Designing a minibinder against a Cloacibacillus diphosphokinase

How can a small helical protein fit a surface where aromatic rings lie right beside charged and polar groups? The rings offer area to bury, but covering them also takes water from their neighbours, which then need new hydrogen-bond partners. That is the problem posed by this site on 2-amino-4-hydroxy-6-hydroxymethyldihydropteridine diphosphokinase from Cloacibacillus, an enzyme of folate synthesis.

The target sequence is: MSDKRIFLAFGSNLGNRLEHLKAALKYLEEHGVRIESKSRVWETAPWGETDQPAFLNMCASARTDLDPFALLRLLKNAEADLGRRESSHWGPREIDIDIIFFGSLVMNDQKLTIPHPYMHERGFVLKPLSEIAPDEEHPVSHKTVSEMLSELPKAELENMVWISEI

The starting binder, 71 residues long, is: MTEREALDRSFEVYYEKVLRLFGPEAAERFRARWRAARDAILADPLLSFQMKKYENGKALERLFEQAEREQ

Backbone model:
Amino acid sequence: MSDKRIFLAFGSNLGNRLEHLKAALKYLEEHGVRIESKSRVWETAPWGETDQPAFLNMCASARTDLDPFALLRLLKNAEADLGRRESSHWGPREIDIDIIFFGSLVMNDQKLTIPHPYMHERGFVLKPLSEIAPDEEHPVSHKTVSEMLSELPKAELENMVWISEI
Amino acid sequence: MTEREALDRSFEVYYEKVLRLFGPEAAERFRARWRAARDAILADPLLSFQMKKYENGKALERLFEQAEREQ
Repeated sequence: MSDKRIFLAFGSNLGNRLEHLKAALKYLEEHGVRIESKSRVWETAPWGETDQPAFLNMCASARTDLDPFALLRLLKNAEADLGRRESSHWGPREIDIDIIFFGSLVMNDQKLTIPHPYMHERGFVLKPLSEIAPDEEHPVSHKTVSEMLSELPKAELENMVWISEI
Repeated sequence: MTEREALDRSFEVYYEKVLRLFGPEAAERFRARWRAARDAILADPLLSFQMKKYENGKALERLFEQAEREQ
């Protein structure tokens, strides 16, 4: 029985960003990823000087029978299908979806590394993730999400503002 | 717009500042160092677009500080 608990991170900085997050969640529910918990939606300014729009970020927990590569393919299909609706002349993508945790699985492949190799260094991942899974442990370091969040420099969080629930 | 073009736009903001403050030789060193970092960022298949932009911003900030120190 595969029914694995997973954690996903979502980001959008193009068009109606909130609707893109909603559409991504719906897409996953329609394709065998059952959403259990959702963080609040955070707005994250880009690091440094730029004239590009801010991201909306959220995390969700879910259950799935998909194996990790099947899940990756589904996420890439979601990004493509939801992004195909509009051409953009400047930079940002409609939706990004990343696998953060897949149960306690540790894997390193050319196309997929689980847990996500950069999650512990990103406020825009750890802040929303801490809202739904503060006590979830990284399977390698054994640090909780709350511990990893507390270890970030304060600057990593200063550009984030809570804006919505969906 | 491609991921590369998005990263390049952020670079252009910093490049103009380096050129204005530190001159053309500093700006050219800044560009060369950034181009190496950008190419490494774009080549990483594990970085999402947002994470690529984050890394690019950190690199630009670090390289700007380096250019400042070299004055």

The binder meets the target through helix 1, helix 3 and the loop leading into helix 3. Each round makes one or two mutations in the incumbent, the best binder so far, and compares the result with it. All structures and outcomes here come from computer modelling, so they are plausible forecasts that no experiment has checked.

What does E55Q do in helix 3? It is expected to leave binding about the same. The binder's Glu55 forms a salt bridge with target Arg122, and the neutral Gln55 still hydrogen-bonds to that arginine, which appears to be an adequate substitute. The starting design remains the incumbent.

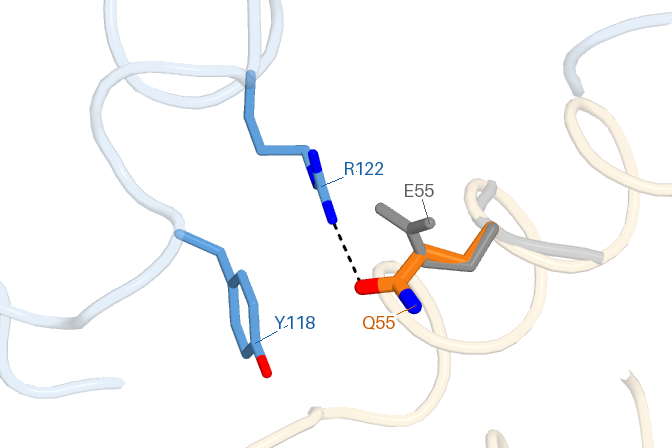
E55Q is shown with the old side chain in gray, the new one in orange, and target residues Tyr118 and Arg122 in blue. Only one of the repeated predictions is pictured each time, with dashes for its possible hydrogen bonds; the description keeps to bonds found in a majority of the models.

How does D44Y fare in the loop? It is predicted to diminish binding and is dropped. The binder's Asp44 hydrogen-bonds to target Tyr118, whereas the tyrosine variant cannot be placed reliably. A large ring may be a poor replacement for a short hydrogen-bond acceptor, but there is no trustworthy geometry to confirm this.

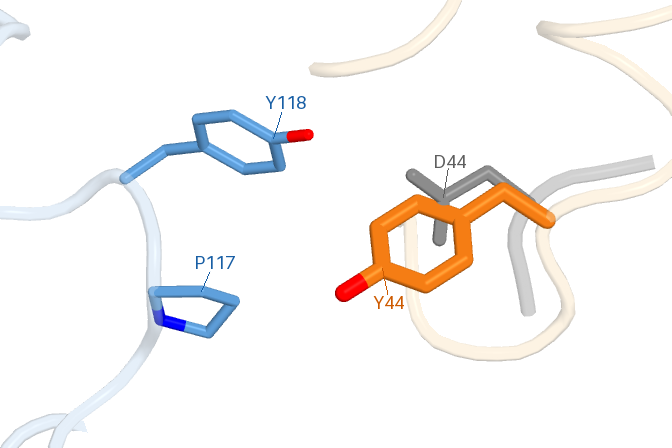
D44Y is shown beside target Pro117 and Tyr118.

What happens with Q50W in helix 3? This mutation is expected to hurt, so the binder keeps Gln50. That glutamine lies against target Phe55 and Phe124 while hydrogen-bonding to target Asn57. The tryptophan variant's position is uncertain, though its rigid indole plausibly cannot serve both the rings and the polar partner.

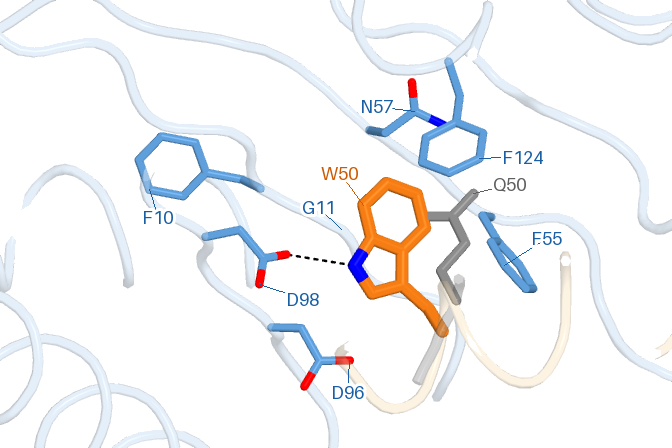
Q50W is shown among target residues including Phe55, Asn57, Asp96 and Phe124.

What comes of S10D/Y54W, which alters helices 1 and 3 together? The pair is predicted to boost binding greatly and becomes the incumbent. The binder's Asp10 keeps the hydrogen bond that serine makes to target Thr50 and adds one to Gln52, despite lying near the target's negative Asp51. Like tyrosine, the binder's Trp54 touches target Trp47, Arg122 and Phe124 and hydrogen-bonds to Glu156, but it also reaches Thr44 and Pro46. Some packing shifts elsewhere too. Either mutation could supply the gain, and this round cannot separate them.

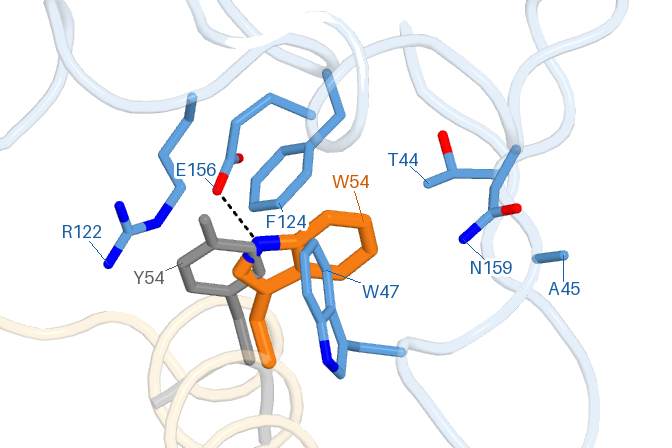
Y54W is shown with target residues including Thr44, Trp47, Arg122, Phe124 and Glu156.

What is the effect of M51V in helix 3? It is expected to hurt and is not kept. The binder's Met51 stretches across target His116, Tyr118, Arg122 and Phe124, while valine reaches only Arg122. The short, branched side chain probably leaves this aromatic patch poorly covered, and valine is also generally less comfortable in a helix.

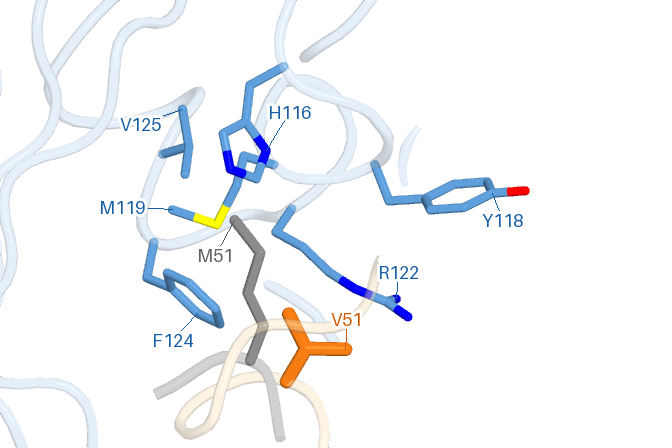
M51V is shown with target residues including His116, Tyr118, Arg122 and Phe124.

How does the binder respond to E5M in helix 1? Predicted binding is essentially unchanged, and the incumbent stays. Neither glutamate nor methionine at binder position 5 makes a lasting contact with the target. A few contacts rearrange elsewhere, but the added hydrophobic surface seems to have nothing to rest against.

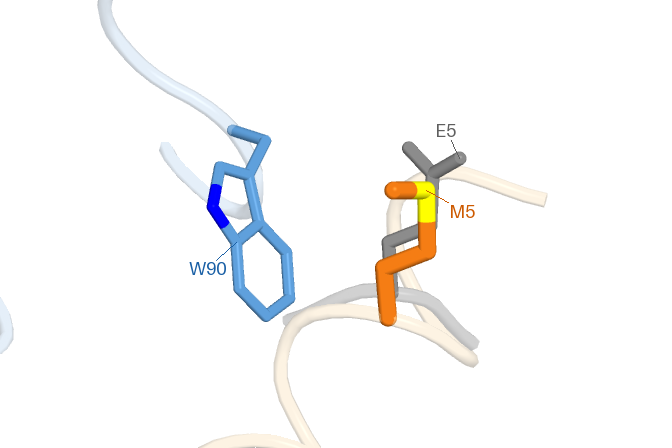
E5M is shown with target Trp90.

What follows from Q50Y/K58Y, both in helix 3? Together they are predicted to diminish binding sharply, and neither is retained. They replace the binder's Gln50, which hydrogen-bonds to target Asn57, and its Lys58, which lies along target Trp47 and forms a salt bridge with Glu156. The variant has no dependable modelled arrangement. Losing these polar pairings is a reasonable explanation, but the blame cannot be divided.

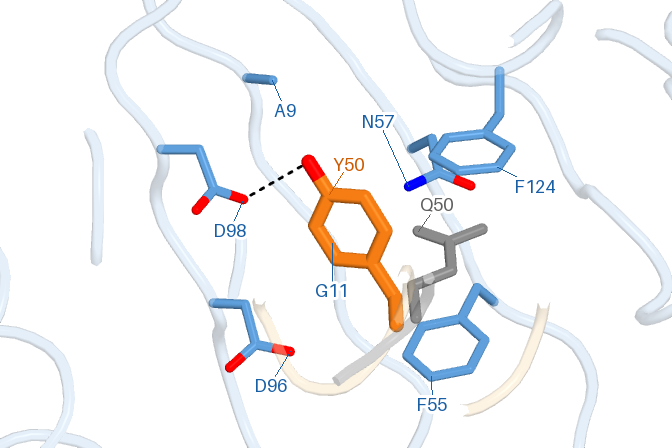
Q50Y is shown among target residues including Phe55, Asn57, Asp98 and Phe124.

Where does E5D/E61K lead? The combination is expected to hurt and is set aside. Binder position 5 still has no steady partner, while position 61 in helix 3 reverses its charge and moves from target Gly48 to Trp47. Elsewhere, the hydrogen bond from binder Lys53 to target Thr50 is among the contacts lost. The charge reversal is the likelier cause because it lies at the interface, although it is not tested alone.

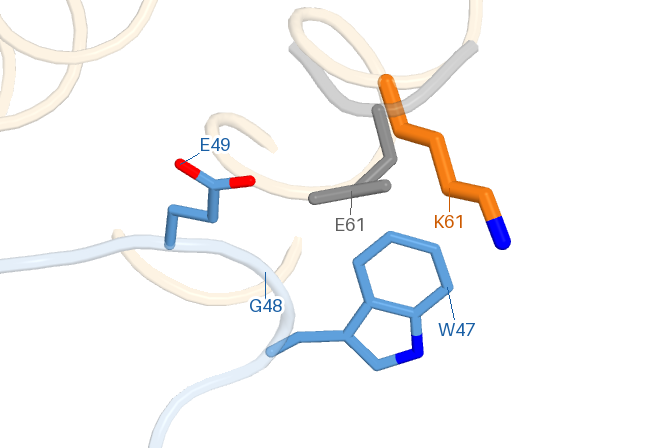
E61K is shown beside target Trp47, Gly48 and Glu49.

What about Y14F/W54Y? This pair is predicted to diminish binding severely, so the incumbent holds. In helix 1, the binder's Phe14 rests against target Gly48 and Glu49 but lacks the hydroxyl with which Tyr14 bonds to the Glu49 backbone. Returning binder position 54 to tyrosine gives up contact with target Thr44 and Pro46. Either loss, or both, may matter.

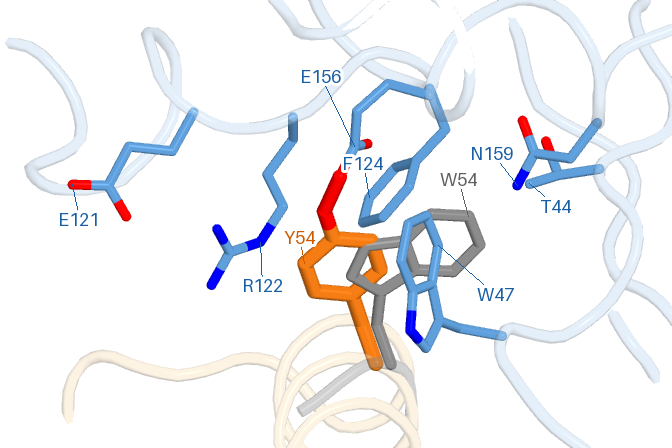
W54Y is shown with target residues including Thr44, Trp47, Arg122, Phe124 and Glu156.

What does W54Q do at the same position? It is expected to help, and it enters the incumbent alongside Asp10. The binder's Gln54 gives up much of the indole's packing, yet stays against target Trp47, keeps the hydrogen bond to Glu156 and adds one to Arg122. An amide can donate to a carboxylate while accepting from an arginine, so satisfying both charged groups may be worth more here than covering a larger area.

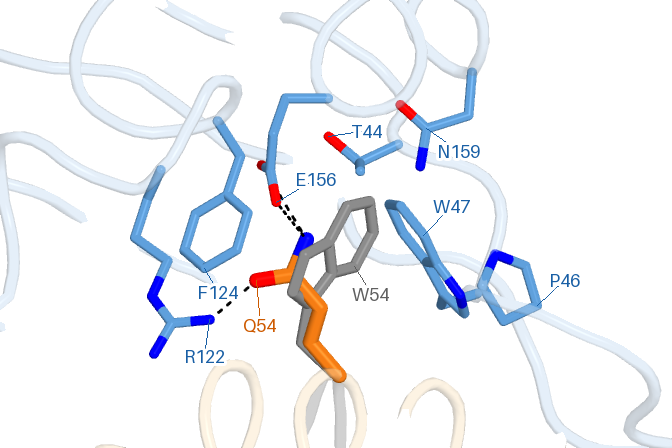
W54Q is shown with target residues including Trp47, Arg122, Phe124 and Glu156.

How does E61D compare? No real change in binding is predicted, and Glu61 stays in the binder. In the current incumbent this glutamate hydrogen-bonds to target Trp47, and aspartate does the same. The interaction apparently tolerates a carboxylate on either length of side chain.

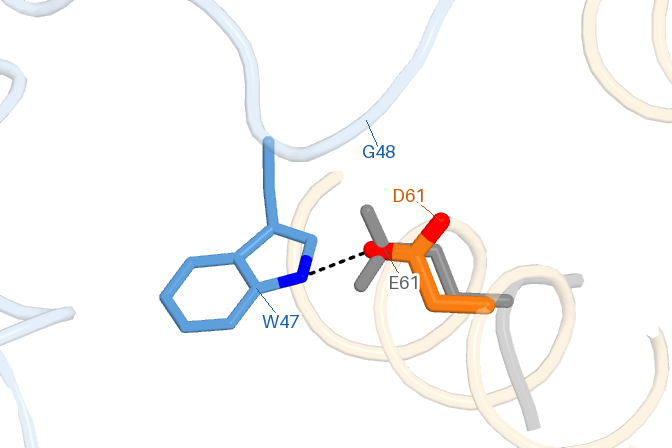
E61D is shown beside target Trp47 and Gly48.

And what of E61W? It is predicted to diminish binding and is discarded. The binder's Trp61 only grazes target Trp47, and the hydrogen bond is gone. Binder Gln54 also loses contact with that ring, and binder Leu46 loses its backbone hydrogen bond to target His116. The indole seems to offer too little packing to repay the loss of an acceptor.

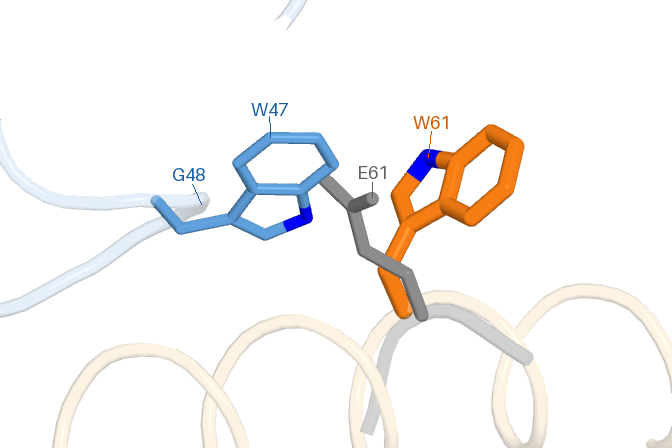
E61W is shown beside target Trp47 and Gly48.

What does K17M bring to helix 1? Its expected effect is neutral, so the incumbent is unchanged. The binder's Lys17 forms a salt bridge with target Glu49, whereas methionine simply lies against that residue. The new packing may offset the lost charge pair, or the salt bridge may contribute little, as is common when water competes for the charges.

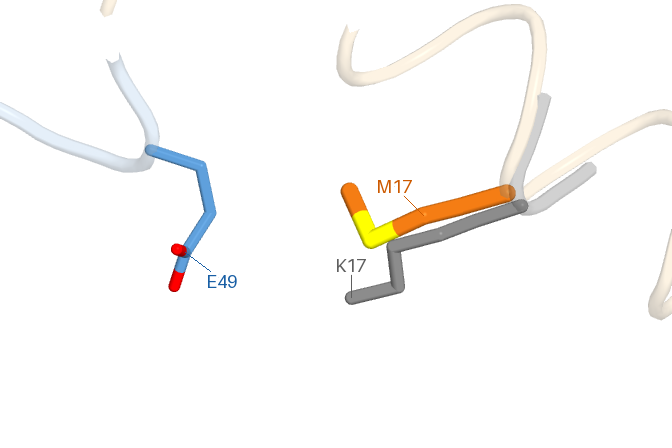
K17M is shown with target Glu49.

How does E55D turn out in helix 3? It is predicted to boost binding and joins Asp10 and Gln54 in the incumbent. The binder's Asp55 keeps the salt bridge to target Arg122 without glutamate's packing against it, and binder Lys53 gains packing with target Gln52. The shorter side chain may hold the charge pair with less loss of freedom. Since glutamine here made little difference earlier, geometry may matter more than charge alone.

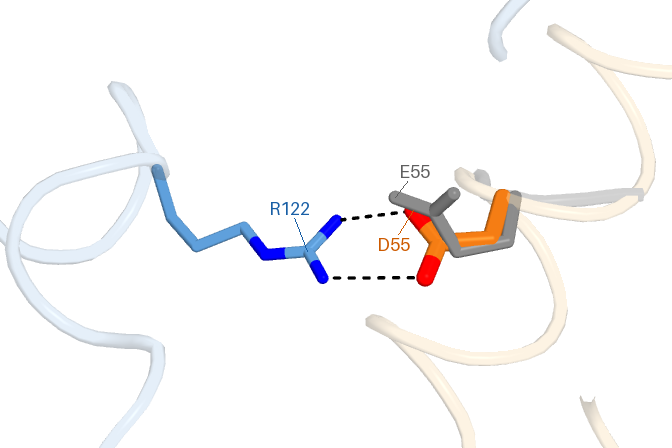
E55D is shown with target Arg122.

What happens when the loop takes D44W? The mutation is expected to hurt and is left out. The binder's Asp44 both hydrogen-bonds to target Tyr118 and nestles against it, while tryptophan makes only glancing contact. Nearby, binder Leu46 loses touch with target Thr113. Together with D44Y, this suggests that a small polar group suits the position better than a large ring.

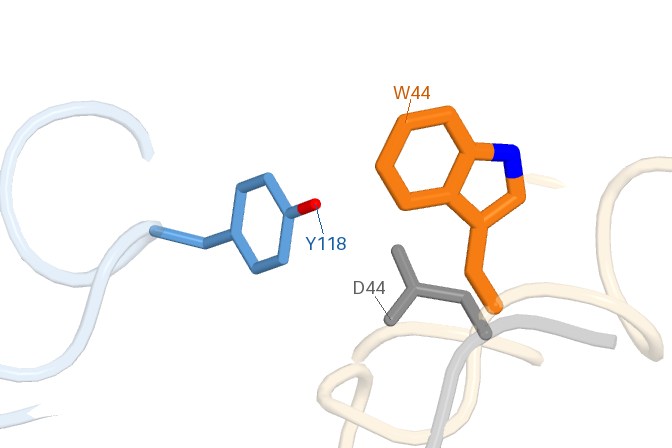
D44W is shown beside target Tyr118.

What is the result of Q54Y on its own? It is predicted to diminish binding greatly, so the binder keeps Gln54. Tyrosine still touches target Trp47 and Phe124 and hydrogen-bonds to Glu156, but it merely leans on Arg122, where glutamine makes a hydrogen bond. This supports the idea that linking the target's Arg122 and Glu156 is valuable. That bond may not explain the whole loss, since tryptophan also lacks it and trails glutamine by less, perhaps compensating with broader packing.

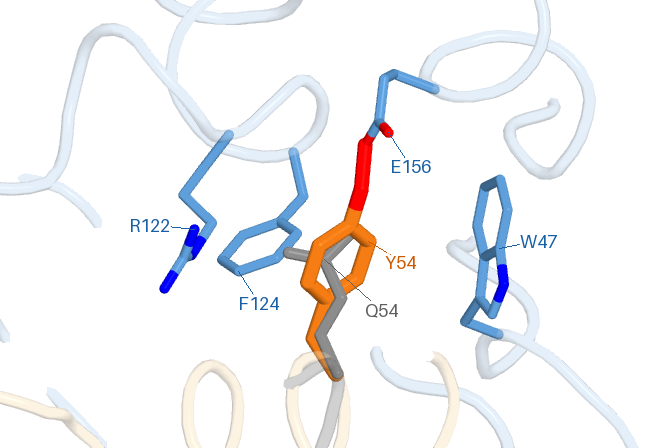
Q54Y is shown with target Trp47, Arg122, Phe124 and Glu156.

How does M51Y/K58F fare in helix 3? It is expected to hurt badly and is not adopted. The binder's Tyr51 touches the same target residues as methionine, while its Phe58 stays against target Trp47 but cannot form lysine's salt bridge with Glu156. Hydrogen bonds to target His116, Gln52 and Trp47 also disappear, although one to Asp98 appears. The lost charge pair, the added bulk or both could be responsible.

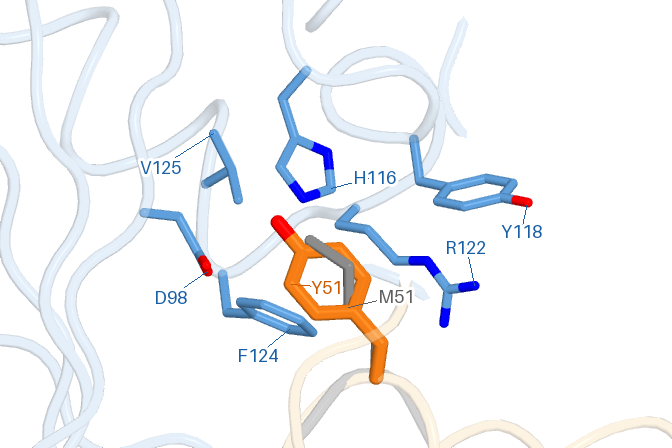
M51Y is shown with target residues including His116, Tyr118, Arg122 and Phe124.

The best design overall carries S10D/Y54Q/E55D relative to the start. It is predicted to bind far better than the starting binder, and its interface is modelled with confidence.

Its sequence is: MTEREALDRDFEVYYEKVLRLFGPEAAERFRARWRAARDAILADPLLSFQMKKQDNGKALERLFEQAEREQ

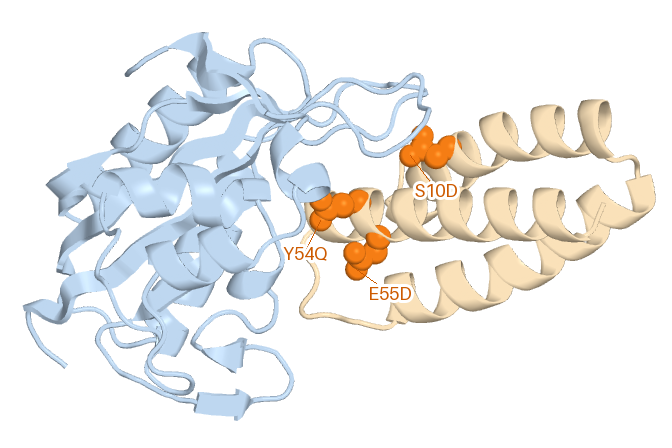
The whole final complex is shown with the target in pale blue, the binder in pale orange, and the side chains that differ from the start as orange spheres.

What, then, does this target want from a binder? The predictions favor a helix 3 that supplies polar partners while lying across the target's rings. The clearest preference is for glutamine at binder position 54, linking target Arg122 and Glu156, with aspartate at binder position 55 also engaging Arg122. They favor keeping binder Gln50 against target Phe55, Asn57 and Phe124, and a long, flexible methionine at binder position 51 over target His116, Tyr118 and Phe124. Either acidic side chain at binder position 61 serves target Trp47.

Outside that helix, the predictions favor a small acceptor, the binder's Asp44, facing target Tyr118. The binder's Asp10 and Tyr14 hydrogen-bond to the target loop from Glu49 to Gln52 and look worth keeping, as does its Lys58 in helix 3, although each is changed only alongside another mutation. Binder positions 5 and 17 accept methionine with no expected gain. The main things to avoid are shortening binder Met51 to valine, returning position 54 to tyrosine, and putting large aromatic side chains in place of the polar ones at binder positions 44, 50 and 61.